# A helical minibinder against an Ascovirus sulfhydryl oxidase

Our starting design was a 66-residue minibinder that laid two helices against its target, a sulfhydryl oxidase from Ascovirus.

Target sequence: MFLKANNSFKKNYNGPEWWGPHYWYFLHWHADLNVSHGDARSRNEVAWLLRNVHSVLPCASCAHEAYTYSSSHRVQFPHVVHNPELNVIYWRDMHNAVNRRLGKPIVVIAPVRRDYSFATWWSHCSVVVTACCEDFGSRSDSLDTCLTFIDIVLDSYRMMVDVNLSESVAVIEAKRNLFTNIRTNGRLRAMRKFCADIFDIVQHAASS

Starting binder: MRLSKEERKKERKKLEKELEELFDKMMELKDKDDDESKNEKSKLQQEYWKIFVKLEKVLKQDKEDE

This is the structural model for those sequences.
Amino acid sequence: MFLKANNSFKKNYNGPEWWGPHYWYFLHWHADLNVSHGDARSRNEVAWLLRNVHSVLPCASCAHEAYTYSSSHRVQFPHVVHNPELNVIYWRDMHNAVNRRLGKPIVVIAPVRRDYSFATWWSHCSVVVTACCEDFGSRSDSLDTCLTFIDIVLDSYRMMVDVNLSESVAVIEAKRNLFTNIRTNGRLRAMRKFCADIFDIVQHAASS
Amino acid sequence: MRLSKEERKKERKKLEKELEELFDKMMELKDKDDDESKNEKSKLQQEYWKIFVKLEKVLKQDKEDE
């Protein structure tokens, strides 16, 4: 039996207790892959995540805490981008700082298990994509940061298995359909359809 | 609108102060579950993102000037 991405959306996302571990898993996993499989593209993704990850957290107070941390560490960003081991440490330290401020247990190790299987990757990233799409479906500001973040999440598959989902024709078409669907079906329904399309695309790629 | 470096520093501080005030209000309501509190949390969150978009524009101009 293999782990499949969860194709059903949970009706109510109950805040950071549900999505938080999956966001942290992805961030630590991306940083870890940058040590072993990093390239110029993944370093650009690190730069974006450092400056923008707070904007894609589906909780404004959580986003505020993340922004406060990143704002106070901005001087370090060039070093973090160009030194993958510092990048791993950065996300561990940020994770612990956020947990400490929110009264959560301290995580002193940022261990992403070295199981880079599709099933493990998708078990976490499907939750991240779902939570981000639901959050932005309920907001009124630009979708640009959400779409960029989802591209980075999908690109982490390329770092693992050299398949570029984020630039695939199917993902490009799903984005075009999203904007058409917003006009006809409203933003929340369109974002949910977009999320379902991403699920289909990822699962087809895994079946090939 | 593109601001000077000093104008951006002042604007950033102003926006960050506004975000901190909104954060404090959201935290006061963190554990309240009545309908009025839920509506207020939603309004505060919408205002938070509105102010944050303004801040992102300022931060983007700083990056472009690097």
């Amino acid at each position: 039996m293999f782990l499949k991405a969860n194709n059903s959306f949970k009706k109510n996302y109950n805040g950071p207790e549900w999505w938080g571990p999956h966001y942290w898993y992805f961030l630590h996993w991306h940083a870890d892959l940058n040590v072993s499989h990093g390239d110029a593209r993944s370093r650009n993704e690190v730069a974006w995540l450092l400056r923008n990850v707070h904007s894609v957290l589906p909780c404004a107070s959580c986003a505020h805490e993340a922004y406060t941390y990143s704002s106070s560490h901005r001087v370090q960003f060039p070093h973090v981008v160009h030194n993958p081991e510092l990048n791993v440490i950065y996300w561990r330290d940020m994770h612990n700082a956020v947990n400490r401020r929110l009264g959560k247990p301290i995580v002193v190790i940022a261990p992403v298990r070295r199981d880079y299987s599709f099933a493990t990757w998708w078990s976490h990233c499907s939750v991240v994509v779902t939570a981000c799409c639901e959050d932005f479906g309920s907001r009124s500001d630009s979708l640009d940061t959400c779409l960029t973040f989802i591209d980075i999440v999908l690109d982490s598959y390329r770092m693992m298995v050299d398949v570029n989902l984020s630039e695939s024709v199917a993902v490009i078409e799903a984005k075009r359909n999203l904007f058409t669907n917003i006009r006809t079906n409203g933003r929340l329904r369109a974002m949910r359809k977009f999320c379902a399309d991403i699920f289909d695309i990822v699962q087809h790629a895994a079946s090939s | 609108m593109r601001l000077s470096k000093e104008e951006r520093k002042k604007e950033r501080k102003k926006l960050e102060k506004e975000l901190e005030e909104l954060f404090d209000k959201m935290m006061e309501l963190k554990d309240k579950d009545d309908d009025e509190s839920k509506n207020e949390k939603s309004k505060l969150q919408q205002e938070y993102w509105k102010i944050f978009v303004k801040l992102e524009k300022v931060l983007k101009q700083d990056k472009e000037d690097e």

From the binder's first helix, Phe23 and Met26 covered the target's helical stretch from Ala60 to Glu65. From the second, Trp49 reached between that stretch and the target's loop residue Arg139. Both helices met the target's His64 and Tyr67. Nobody measured binding here; every structure and outcome was computed.

## Trial 1: Glu16 to Phe, Glu56 to Ala

We began with Glu16 to Phe and Glu56 to Ala, and the result was predicted to bind more loosely than the baseline, meaning the best design so far. Glu16 had hydrogen-bonded to the target's Tyr67, and Glu56 to its Ser55. Neither new side chain could make those bonds, a plausible cost, although the variant could not be placed reliably.

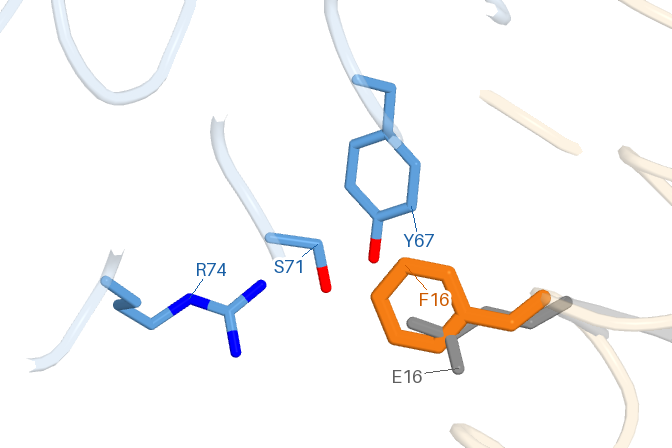
Glu16 to Phe on the earlier pose, with the old side chain gray, the new one orange, and target Tyr67, Ser71 and Arg74 blue. In every panel, a dashed line is a polar contact in that particular model; the description keeps to bonds found in a majority of the models.

## Trial 2: Phe23 to Trp, Tyr48 to Phe

Carrying Phe23 to Trp and Tyr48 to Phe, the binder was impaired in predicted binding. Phe23 had rested against the target's Ser61, His64 and Glu65, while Tyr48 hydrogen-bonded to His64. With no dependable pose, either the bulkier ring or the missing hydroxyl could have been responsible.

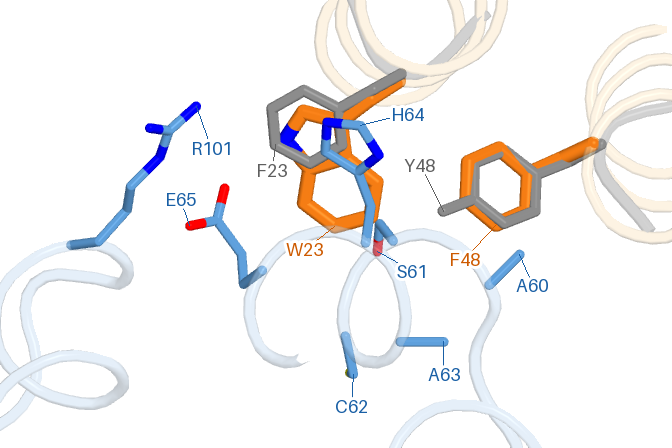
Phe23 to Trp and Tyr48 to Phe on the earlier pose, beside target Ala60 through Glu65.

## Trial 3: Arg12 to Tyr

In the modelled complex, Arg12 to Tyr was an affinity-reducing mutation. This first-helix arginine had sat near the target's Arg74, so removing its positive charge might have eased repulsion. Instead the binder's placement became uncertain, which the contacts did not explain.

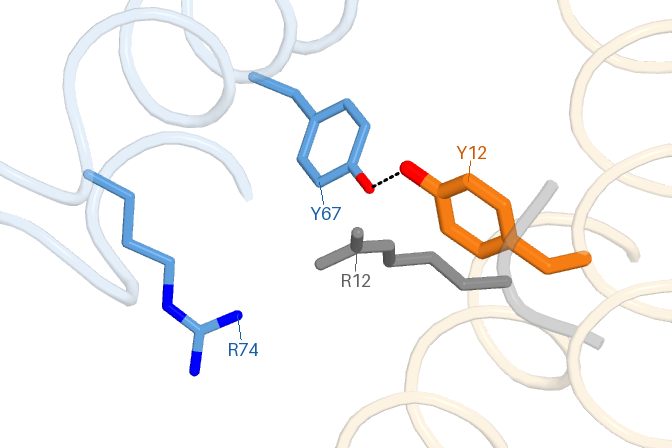
Arg12 to Tyr, with target Tyr67 and Arg74.

## Trial 4: Phe23 to Gln

Phe23 to Gln sent predicted binding down from the baseline. No convincing pose emerged, but this mutation came alone. Probably a flexible, polar amide could not replace the broad ring lying across the target's Ser61, His64 and Glu65.

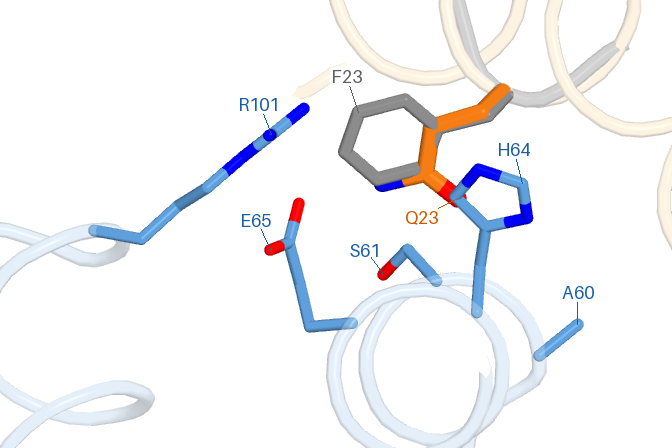
Phe23 to Gln on the earlier pose, with target Ser61, His64 and Glu65.

## Trial 5: Phe23 to Tyr, Trp49 to Glu

Next came Phe23 to Tyr with Trp49 to Glu, giving a looser predicted binder than the baseline. Position 23 stayed aromatic, while position 49 lost the large ring that had touched the target's Ser55, Ala60, Ala63 and Arg139. The pose was unresolved, and this trial alone could not separate the two effects.

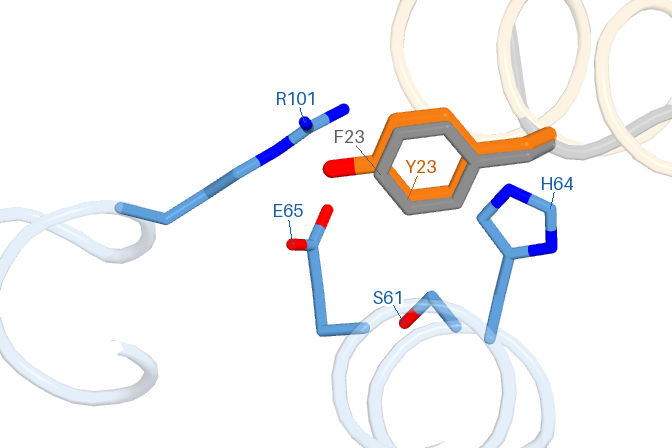
Phe23 to Tyr on the earlier pose, with target Ser61, His64 and Glu65.

## Trial 6: Phe23 to Ser, Met26 to Leu

With Phe23 to Ser and Met26 to Leu, the binder was expected to bind less well. Serine removed the ring beside the target's His64, and branched leucine replaced a flexible chain against its Ala60 and Ser61. Lost packing seemed likely, though there was no trustworthy structure to check.

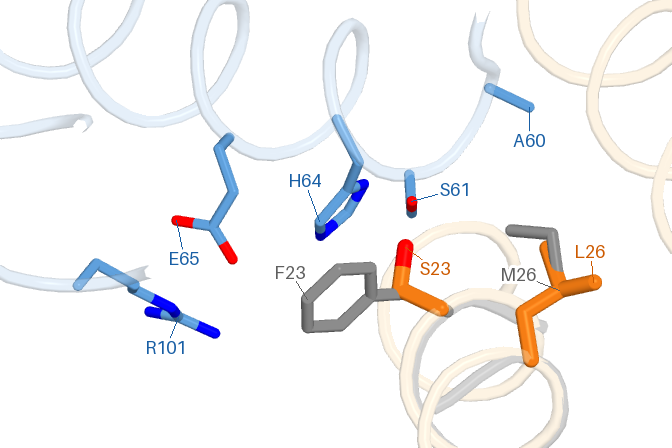
Phe23 to Ser and Met26 to Leu on the earlier pose, with target Ala60, Ser61 and His64.

## Trial 7: Phe23 to Gln, Trp49 to Tyr

Pairing Phe23 to Gln with Trp49 to Tyr reduced computed affinity. The binder found no settled position. Tyrosine offered less surface to the target's Ala60 and Arg139, but since Gln23 had already hurt alone, we could not tell whether that added harm.

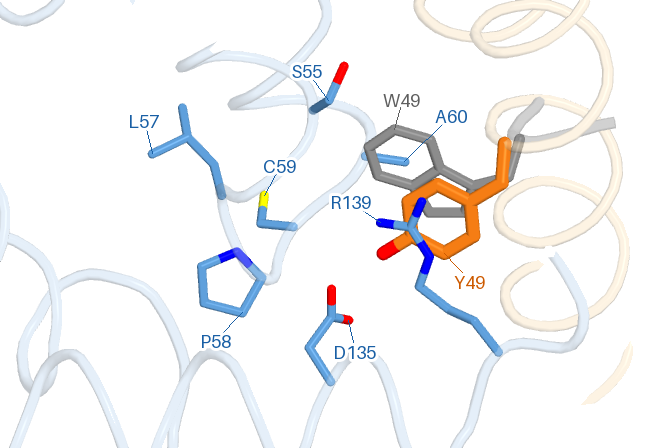
Trp49 to Tyr on the earlier pose, with target Ser55, Ala60 and Arg139.

## Trial 8: Phe23 to Trp, Leu59 to Asn

Phe23 to Trp plus Leu59 to Asn took predicted binding down. Leu59, on the second helix, had leaned against the target's Tyr67, a ring that polar asparagine might suit less well. But the new contacts were uncertain, and Trp23 had now appeared in two losing pairs, so both mutations remained suspects.

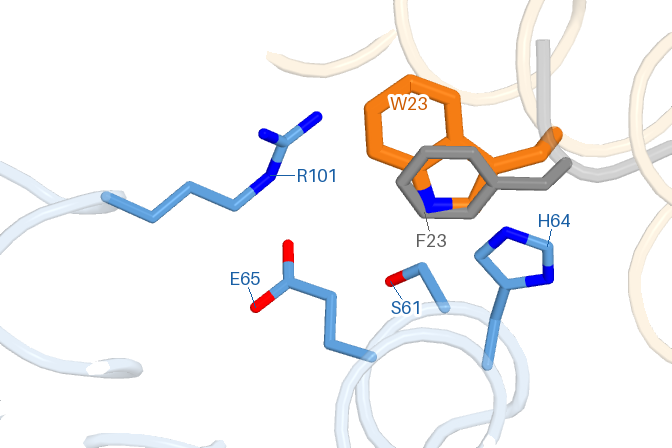
Phe23 to Trp, with target Ser61, His64 and Glu65.

## Trial 9: Glu20 to Gln, Met27 to Lys

Here the mutations were Glu20 to Gln and Met27 to Lys, and the result was predicted to bind about as tightly as the baseline. Glutamine kept the hydrogen bond to the target's His64, suggesting that the bond needed no negative charge. Position 27 stayed peripheral, grazing the target's Ser61 before and Arg101 afterward. Neither mutation was kept, leaving the starting design as the baseline.

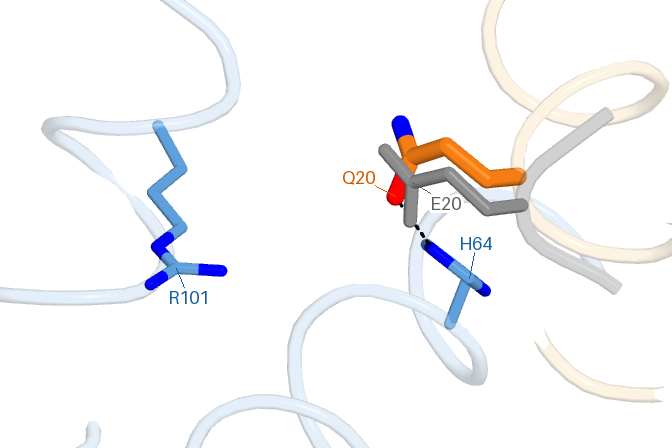
Glu20 to Gln, with target His64 and Arg101.

## Trial 10: Phe23 to Tyr

Carrying only Phe23 to Tyr, the binder was greatly improved in predicted binding and became the baseline. The ring still lay against the target's Ser61, His64 and Glu65, and its new hydroxyl hydrogen-bonded to Glu65. Adding a bond without sacrificing packing probably explained the gain. This also singled out Glu49 as the harmful mutation in trial 5.

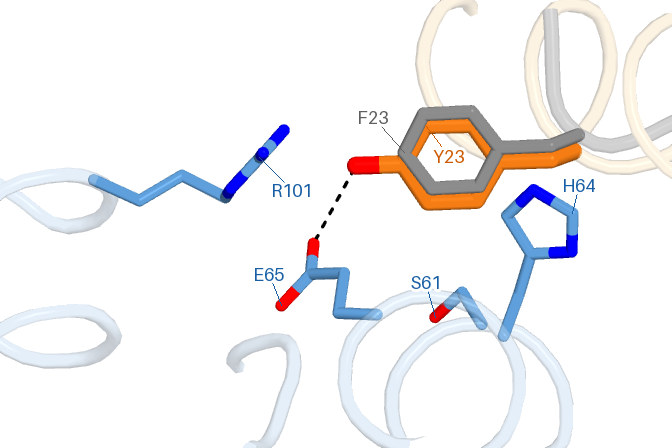
Phe23 to Tyr, with target Ser61, His64, Glu65 and Arg101.

## Trial 11: Lys30 to Trp, Trp49 to Tyr

On that baseline, Lys30 to Trp with Trp49 to Tyr sharply reduced modelled affinity. Lys30, on the first helix, had made no lasting target contact, whereas Trp49 had nestled against the target's Ala60, Ala63 and Arg139. Shrinking that ring was the likelier cause, but without a reliable pose, Trp30 could not be cleared.

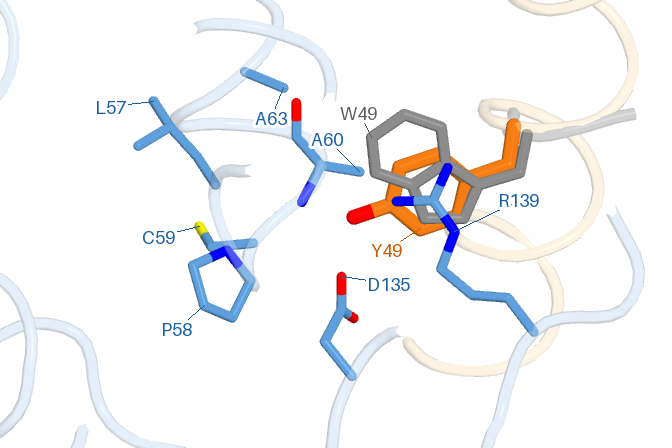
Trp49 to Tyr, with target Ala60, Ala63 and Arg139.

## Trial 12: Glu56 to Met, Lys63 to Glu

Glu56 to Met and Lys63 to Glu moved predicted binding up, and both were carried forward. Near the second helix's end, Lys63 had put a positive charge beside the target's Arg51. Glutamate instead formed salt bridges with Arg51 and Arg74, and the binder's Arg12 no longer sat close to Arg74. Met56 gave up the hydrogen bond to the target's Ser55 and only brushed the surface. The charge reversal therefore looked responsible, although it was never tested alone.

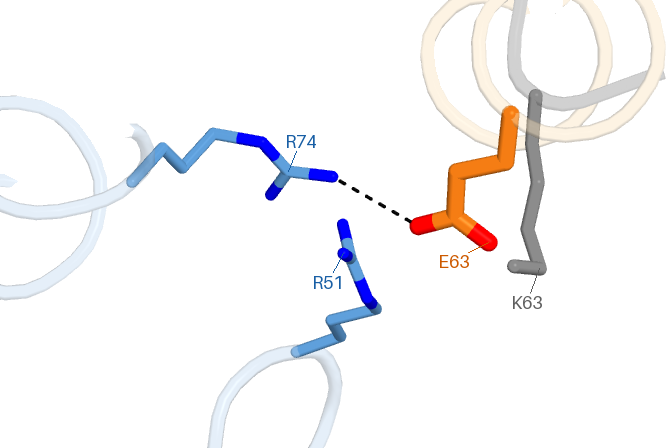
Lys63 to Glu, with target Arg51 and Arg74.

## Trial 13: Trp49 to Glu, Leu55 to Thr

This trial combined Trp49 to Glu with Leu55 to Thr, yielding a far looser predicted binder. No pose was credible. Glutamate would have brought charge where tryptophan had covered the target's nonpolar Ala60 and Ala63, and threonine offered less hydrophobic surface to its Tyr67. Both losses could have contributed.

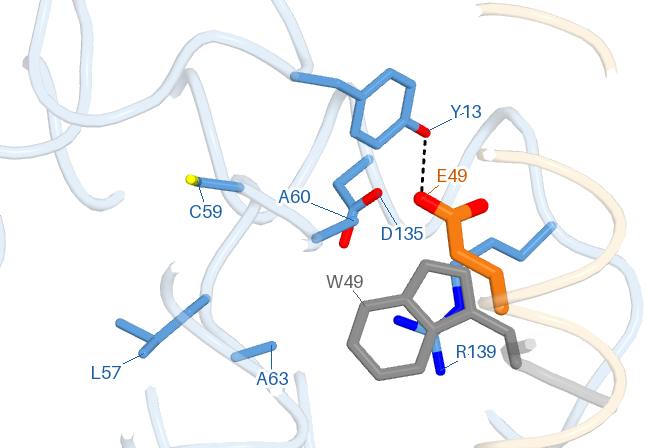
Trp49 to Glu, with target Ala60, Ala63, Asp135 and Arg139.

## Trial 14: Glu16 to Ser, Phe52 to Ile

Bearing Glu16 to Ser and Phe52 to Ile, the binder was severely impaired in computed binding. Short Ser16 lost the hydrogen bond to the target's Tyr67, while Ile52 kept contact with its His54 but left Ser55 and Tyr67. The binder's Leu59 also came off Tyr67, and Arg12 lost a hydrogen bond to the target's Ser71. New bonds from Gln46 and Tyr48 to the target's backbone apparently could not compensate.

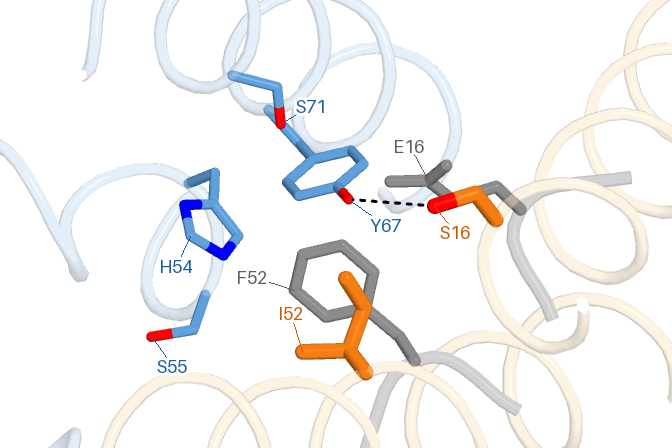
Phe52 to Ile and Glu16 to Ser, with target His54, Ser55, Tyr67 and Ser71.

## Trial 15: Glu20 to Gln, Phe52 to Ser

Together, Glu20 to Gln and Phe52 to Ser enhanced predicted affinity, and both were kept. Gln20 retained its hydrogen bond to the target's His64 and now also pressed against it. Ser52 gave up phenylalanine's contacts, but the binder's Met56 settled onto the target's Asn52 and Ser55, perhaps using the freed room. Neither mutation was isolated. Still, Phe52 was dispensable here, suggesting that trial 14 had suffered from losing Glu16 or from isoleucine's shape.

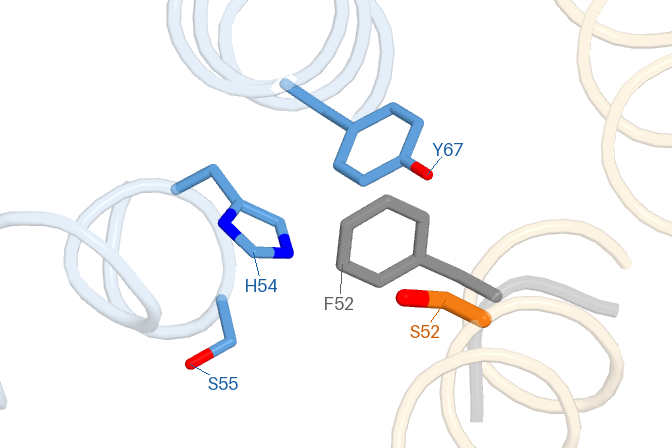
Phe52 to Ser, with target His54, Ser55 and Tyr67.

## What this target wants from a binder

The best design came from trial 15 and carried Gln20, Tyr23, Ser52, Met56 and Glu63. It was predicted to bind far better than the start, through a confidently modelled interface.

Final binder: MRLSKEERKKERKKLEKELQELYDKMMELKDKDDDESKNEKSKLQQEYWKISVKLMKVLKQDEEDE

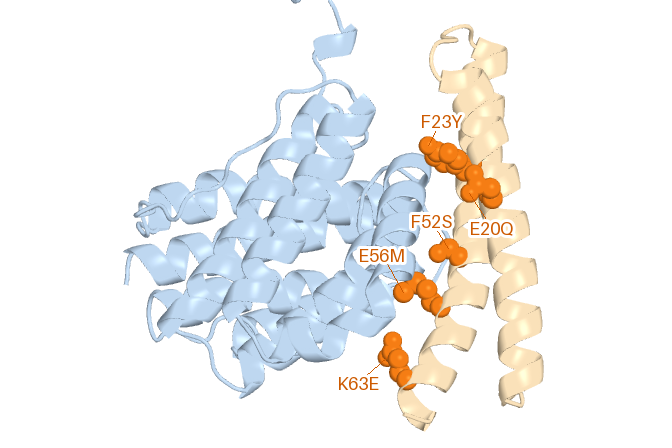
The final complex, with the target pale blue, the binder pale orange, and side chains that differ from the start as orange spheres.

The predictions most clearly favored two binder aromatics: tyrosine at 23, covering the target's helix while bonding to Glu65, and tryptophan at 49, spanning its alanines and Arg139. Around the target's Tyr67, they favored keeping a long hydrogen-bonding glutamate at 16 and leucines at 55 and 59. Its His64 was served by the binder's Gln20 and Tyr48, and its Arg51 and Arg74 by an acid at 63. Small Ser52 worked alongside flexible Met56. All preferences beyond positions 23 and 49 rested on paired mutations.

The predictions argued against glutamine at 23, glutamate at 49 and tyrosine at 12. More tentatively, they disfavored serine or tryptophan at 23, a smaller ring at 49, a positive charge at 63, and thinning the contacts around the target's Tyr67.